Side-chain changes in a nanobody against an archaeal CaMKII association-domain protein

The target, a calcium/calmodulin-dependent protein kinase II association-domain protein from Candidatus Heimdallarchaeota: MKLQISYYEGEFLTENEQIKEVKEVLMKILHGIQLRDNDTYKTYVKEDLTCFEPESQGFQIDGLDFHLFFGKVIPKPESYHLEIVRPTIRVFSDTAYASYTLLVSKKQGVDVKISSANETRIFQKEDGIWKMIHFHRSNTKEN

The starting nanobody: EVQLVESGGGVVQPGGSLRLSCVASRILSKVSAMAWYRQTPGNQRDWLATIVGDDTTRYADSVKGRFTVSRDNAKNTVYLQMNSLRPEDTALYYCRDRTDNYWGQGTLVTVSS

This is the structural model for those sequences.
Amino acid sequence: MKLQISYYEGEFLTENEQIKEVKEVLMKILHGIQLRDNDTYKTYVKEDLTCFEPESQGFQIDGLDFHLFFGKVIPKPESYHLEIVRPTIRVFSDTAYASYTLLVSKKQGVDVKISSANETRIFQKEDGIWKMIHFHRSNTKEN
Amino acid sequence: EVQLVESGGGVVQPGGSLRLSCVASRILSKVSAMAWYRQTPGNQRDWLATIVGDDTTRYADSVKGRFTVSRDNAKNTVYLQMNSLRPEDTALYYCRDRTDNYWGQGTLVTVSS
């Protein structure tokens, strides 16, 4: 009768603690972007961030101003769902990367818009806290 | 300019407890990352604990389970509760505002019989 319940309560599914921490920070950033939560973004993203993304139109973006402005002026969706597909997270001491395809569905009235992007994000751990220092985002299909 | 002032250090017996305070001279940002360090003579400062704006905390392995960091933004104060103190915890304890890279002057903790 008691075969499974007490045993499973005493065990944890093992995952490298650092990989789990990086994934938690990644998800906070991704949700924060959708929620236009600039406080969360500033908490987990370095001030000297660099990135490439389609919105930069071929140029590197430096610093936070571009994304903080987005969070101030662009309203959040009515609702959204996001998933990271086939994620790889690798940790090298105090540096990590995450690589994945991001799927986002957003509701706007009766319409549901689905978008996808391939993303690589680089993290640095300082004093126990992982922060994003760089990302590269590209569209999943060619023009 | 932000000034950080640590207090609460003193002499305590092994196994005892102390609570350190770090008071900031200006309102701490909601996104401030605040951290505690300690230093013994001739050594680098060792990181101990960090708390960030959403109250996420992280600890060095050497103090995990014994030390707890917390913050009260209304009082511009960060705390370090230190339990089960050992002689090797004897050090000068510093707080740091990691967001703007400010340091306090330190408060001395001595653990001895």
């Amino acid at each position: 009768m008691k075969l499974q319940i007490s045993y499973y309560e005493g065990e944890f599914l093992t995952e490298n603690e650092q990989i789990k921490e990086v994934k938690e920070v990644l998800m906070k950033i991704l949700h924060g972007i959708q929620l236009r939560d600039n406080d969360t973004y500033k908490t987990y993203v370095k001030e000297d961030l660099t990135c490439f993304e389609p919105e930069s139109q071929g140029f590197q973006i430096d610093g936070l101003d571009f994304h903080l402005f987005f969070g101030k002026v662009i309203p959040k969706p009515e609702s959204y769902h996001l998933e990271i597909v086939r994620p790889t997270i690798r940790v090298f001491s105090d540096t990590a990367y995450a690589s994945y395809t991001l799927l986002v569905s957003k509701k706007q009235g009766v319409d549901v818009k689905i978008s996808s992007a391939n993303e690589t994000r680089i993290f640095q751990k300082e004093d126990g806290i992982w922060k994003m220092i760089h990302f590269h985002r590209s569209n999943t299909k060619e023009n | 300019e932000v000034q950080l002032v640590e207090s609460g250090g003193g002499v305590v017996q092994p196994g005892g407890s102390l609570r350190l305070s770090c008071v900031a001279s200006r309102i701490l940002s909601k996104v401030s990352a605040m951290a505690w360090y300690r230093q013994t003579p001739g050594n680098q400062r060792d990181w101990l604990a960090t708390i960030v704006g959403d109250d996420t905390t992280r600890y060095a392995d050497s103090v995990k389970g014994r030390f707890t960091v917390s913050r009260d933004n209304a009082k511009n104060t960060v705390y370090l509760q230190m339990n089960s103190l050992r002689p090797e915890d004897t050090a000068l304890y510093y707080c740091r505002d990691r967001t703007d890279n400010y340091w306090g002057q330190g408060t001395l903790v001595t653990v001895s019989s």

The site comprises the target's helical D39, T40, K42, T43 and Y44, strand residues I129 and K131, and loop residues E47, D127 and G128. Numbering is sequential along each chain, not by an antibody scheme. All structures and outcomes here are computed, and none is measured. Each round is compared with the parent, the best design so far.

Round 1 changes R to W at position 58 in CDR2, where arginine pairs with target E21 and E24 and rests on G128 and I129. The predicted effect is strongly negative. No reliable pose emerges, possibly because the rigid ring is too bulky here.

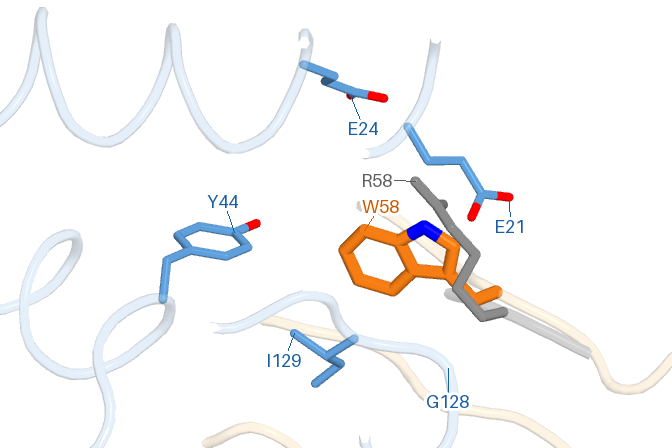
R to W at 58 near target E21, E24, G128 and I129, with the old side chain gray, the new one orange and target residues blue. Each close-up shows one of several predicted models, with close polar atoms joined by dashes; some don't hold up in repeat predictions, and the text doesn't count them.

Round 2 changes V to I at position 31 in CDR1, which lies against target D39. The predicted effect is negligible. Isoleucine makes no consistent contact, suggesting that this packing matters little in the starting pose.

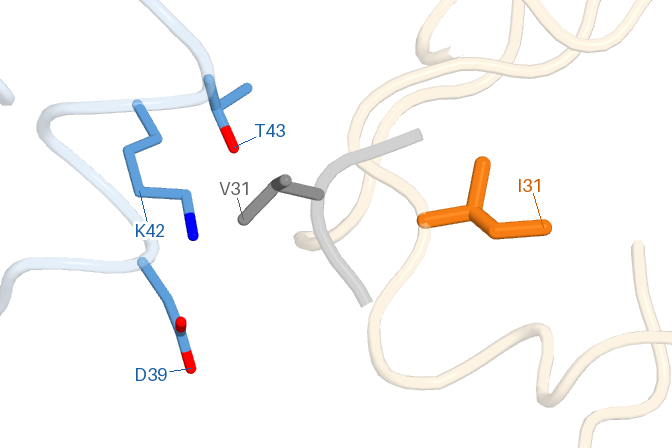
V to I at 31, with target D39, K42 and T43.

In round 3, R to N at position 98 replaces a CDR3 salt-bridge partner of target E126 and D127. The predicted effect is positive, and this variant becomes the parent. N98 only grazes target D127 and K131. In CDR1, S29 gains a hydrogen bond to target D39 and V31 reaches T40, while CDR2 loses contacts with target K28, T43 and Y44. The shorter side chain may let CDR1 settle against the helix.

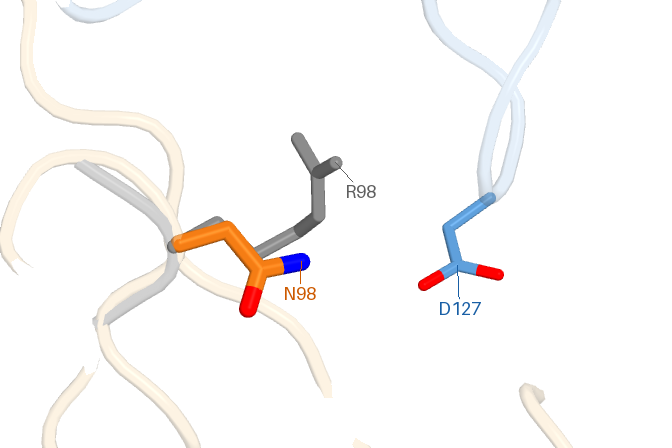
R to N at 98 beside target D127, with the old binder overlaid on the new pose.

Round 4 takes that lightly engaged residue from N to E at position 98. A large negative effect is predicted. The pose becomes uncertain, plausibly because the carboxylate repels target D127.

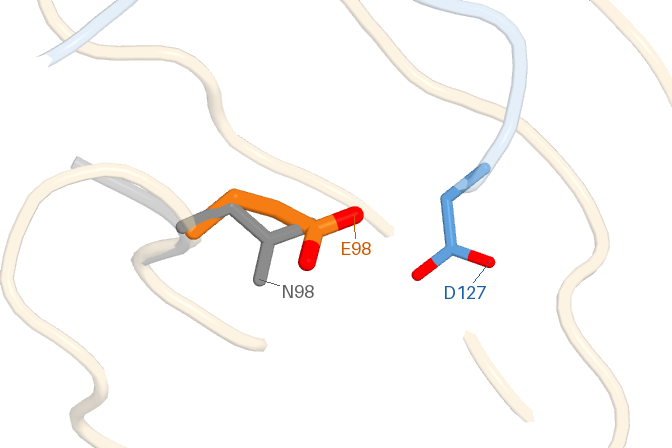
N to E at 98 beside target D127, overlaid on the parent's pose.

Round 5 combines V to T at position 31 with D to Q at position 100 in CDR3. V31 packs against target D39 and T40, and D100 pairs with K42. Together they have a negative predicted effect. T31 retains only a backbone hydrogen bond to target T43, while Q100 hydrogen-bonds to D39 and K42. Either the lost packing or the lost salt bridge could be responsible.

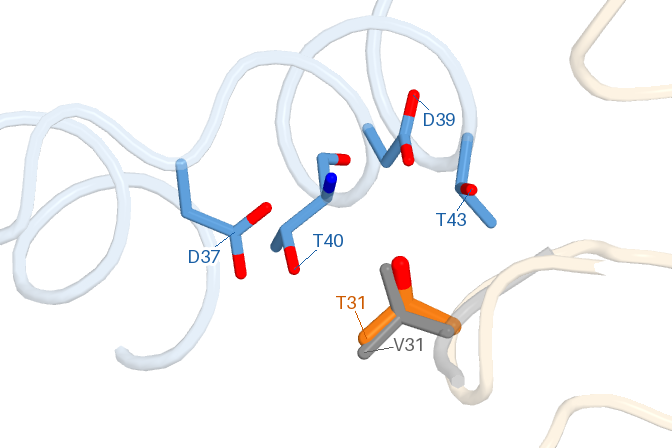
V to T at 31, with target D39, T40 and T43.

Round 6 makes N to A at position 98, near target D127, and N to K at position 101, a CDR3 hydrogen-bond partner of target E47. The prediction is essentially unchanged, and the parent stays. A98 touches D127, and K101 pairs with target E126 but approaches the like-charged K46. The pose shifts, trading CDR1 contacts for CDR2 contacts, which may offset each other.

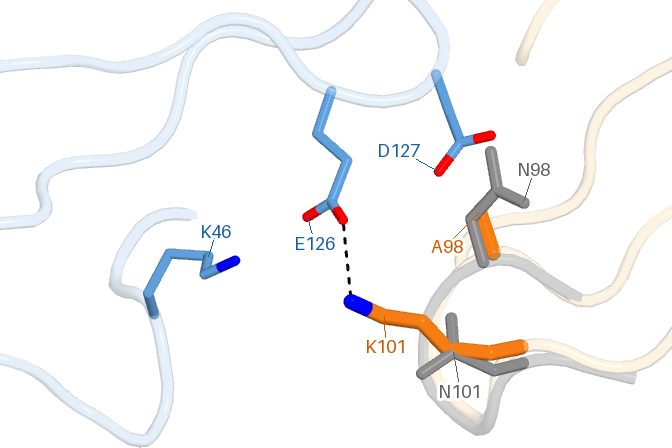
N to A at 98 and N to K at 101, with target K46, E126 and D127 and the old binder overlaid on the new pose.

Round 7 changes S to E at position 29, where serine hydrogen-bonds to target D39. Here the predicted effect is sharply negative. E29 finds no stable partner, and the pose moves, costing binder V31 and T99 contacts with the helix. Repulsion from D39 is a likely cause.

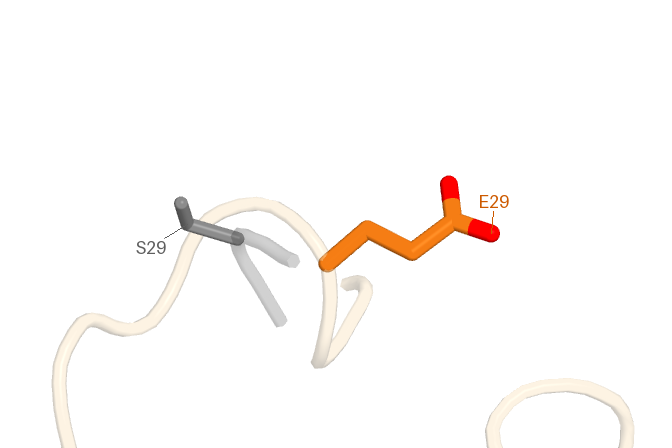
S to E at 29, with the old binder overlaid on the new pose and no target residue close enough to draw.

Round 8 pairs S to D at position 32 in CDR1 with R to V at position 58. S32 skims target T43, while R58 contacts E21 and G128. The pair is strongly negative in prediction. With no dependable pose, the added acid and the branched valine both remain possible causes.

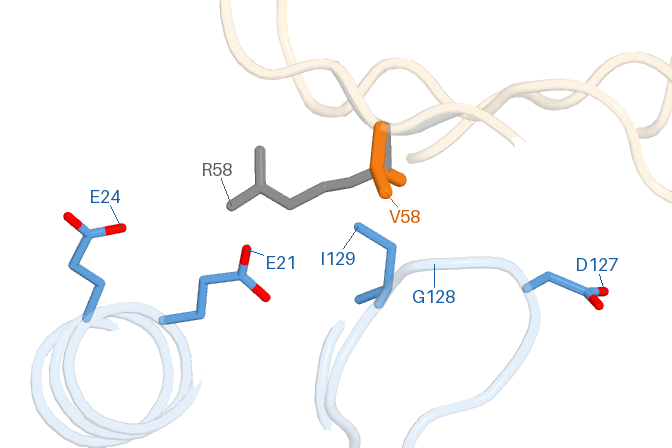
R to V at 58 near target E21, E24 and G128, overlaid on the parent's pose.

Round 9 makes two CDR3 changes, R to K at position 96 and T to P at position 99. R96 brushes target D127, while T99 packs against K42 and T43 and hydrogen-bonds to the latter. The predicted effect is neutral, so neither is kept. In a shifted pose, K96 pairs with D127, P99 only grazes target E47 and K131, and CDR1 loses contacts as CDR2 gains them. The new interactions may balance those lost.

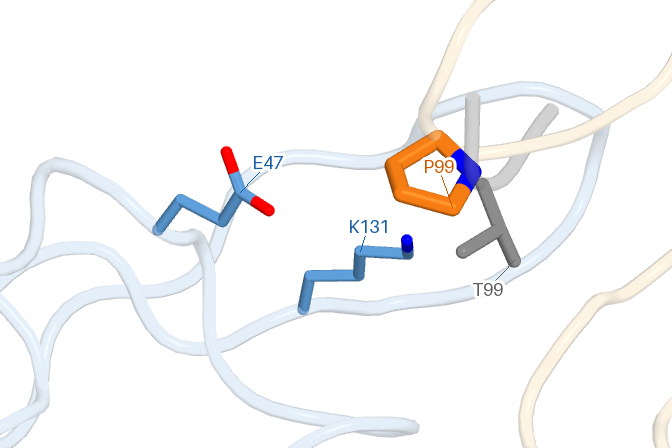
T to P at 99, with target E47 and K131 and the old binder overlaid on the new pose.

Round 10 changes T to V at position 50 in CDR2. Threonine hydrogen-bonds to the backbone of target D127 and lies against I129. Little predicted effect follows, and T50 stays. The similarly shaped valine still meets I129, so the hydroxyl appears dispensable in this parent.

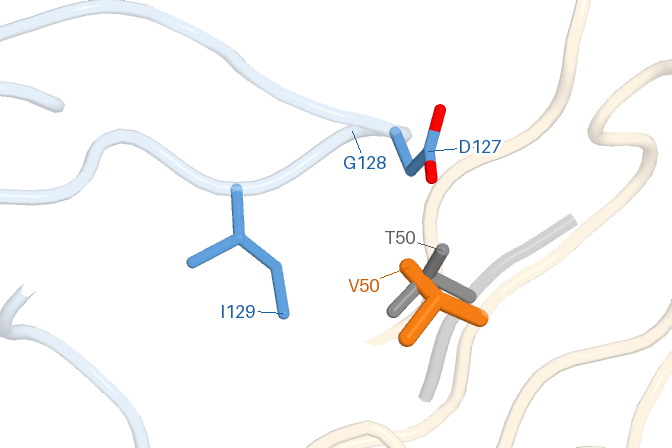
T to V at 50, with target D127, G128 and I129.

Round 11 combines D to T at position 54 with R to S at position 58, both in CDR2. D54 now has no lasting contact, while R58 pairs with target E21 and touches G128. The predicted effect is positive, and both changes enter the parent. T54 also lacks a steady partner, and S58 keeps only G128. The contacts do not explain the gain, and neither change can be credited alone.

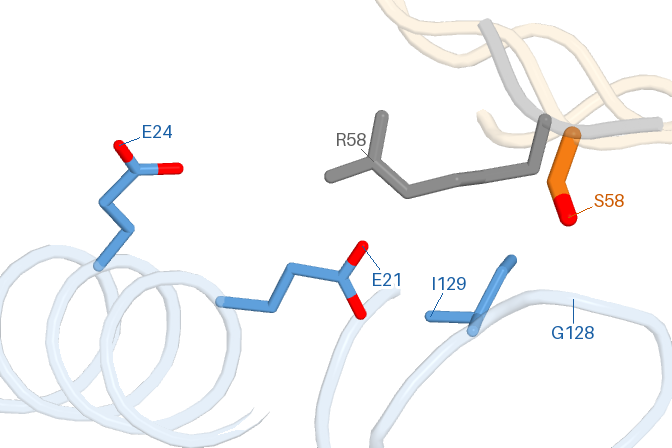
R to S at 58, with target E21, E24, G128 and I129.

Round 12 changes N to D at position 98, at the fringe of target D127 and K131. The result is a large negative predicted effect. No reliable pose forms. Aspartate is about the size of asparagine, so charge is the likely problem, as with glutamate.

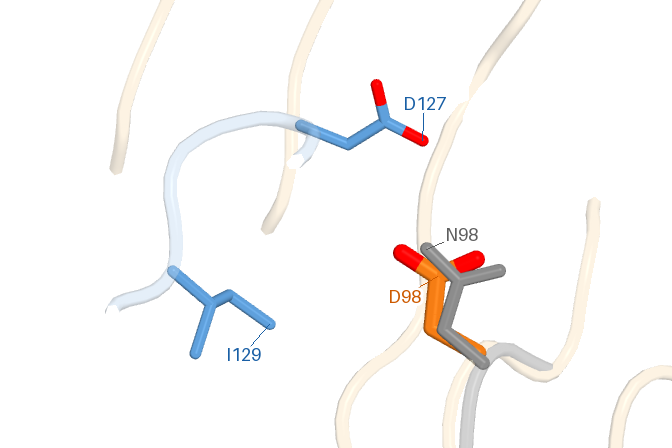
N to D at 98 near target D127 and I129, overlaid on the parent's pose.

Round 13 joins A to S at position 33 in CDR1 with T to V at position 50. A33 lightly touches target T43 and I129, and T50 bonds to the D127 backbone. This combination has a negative predicted effect. S33 keeps the same faint contacts, while V50 lies against G128 and I129 without the hydrogen bond. Valine's earlier neutrality casts suspicion on serine, although the parent has since changed.

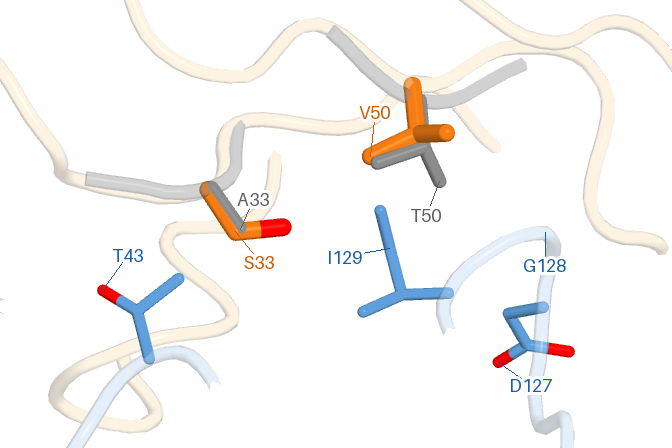
A to S at 33 and T to V at 50, with target T43, D127, G128 and I129.

Round 14 changes A to L at position 33, again beside target T43 and I129. The predicted effect is heavily negative. Leucine meets I129, but binder V31 loses target T40 and binder T99 loses T43. The space probably accommodates little more than a methyl group.

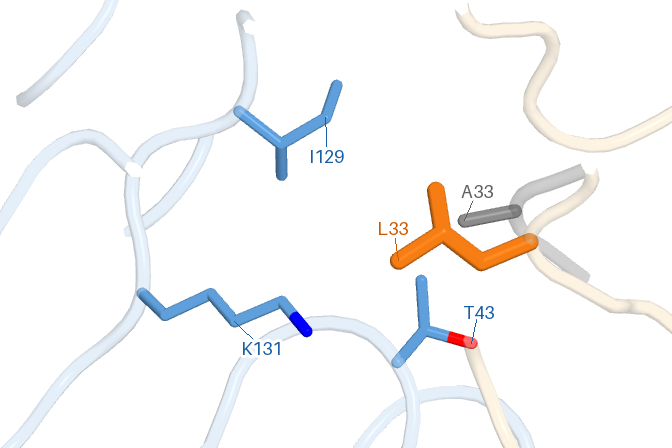
A to L at 33, with target T43, I129 and K131.

Round 15 makes N to K at position 98, near target D127, and T to Y at position 99, which contacts target K42 and T43. The net predicted effect is negative. Binder K98 and R96 both pair with D127, and Y99 hydrogen-bonds to target D39, but the T43 bond and some CDR1 packing disappear. Either larger residue may disturb the fit against the helix.

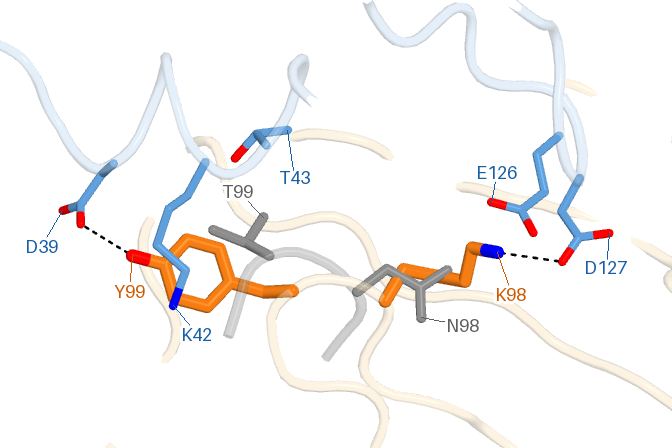
N to K at 98 and T to Y at 99, with target D39, K42, T43 and D127.

The best design comes from round 11 and carries N98, T54 and S58: EVQLVESGGGVVQPGGSLRLSCVASRILSKVSAMAWYRQTPGNQRDWLATIVGTDTTSYADSVKGRFTVSRDNAKNTVYLQMNSLRPEDTALYYCRDNTDNYWGQGTLVTVSS

It is predicted to be far better than the start, with moderate confidence in its interface.

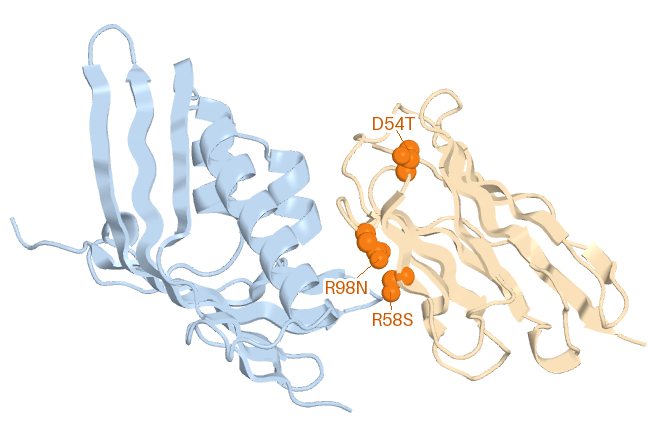
The final complex, with the target pale blue, the binder pale orange and side chains that differ from the start as orange spheres.

The predictions favor a binder that holds two patches. At target D127 to I129, framework Y37 and W47, both untested, join T50 in hydrogen-bonding to D127, while nonpolar V52 covers I129. On the helix, small polar S29 and T99 bond to target D39 and T43, V31 packs against D39 and T40, and acidic D100 pairs with K42. Nearby, the N101 amide bonds to target E47.

The predictions also favor alanine at binder position 33, a neutral residue such as asparagine at 98, and serine at 58 together with threonine at 54. They disfavor acids at 29 and 98, leucine at 33 and tryptophan at 58. Extra salt bridges to this acidic surface bring no predicted gain in the variants that also lose CDR1 contacts with the helix.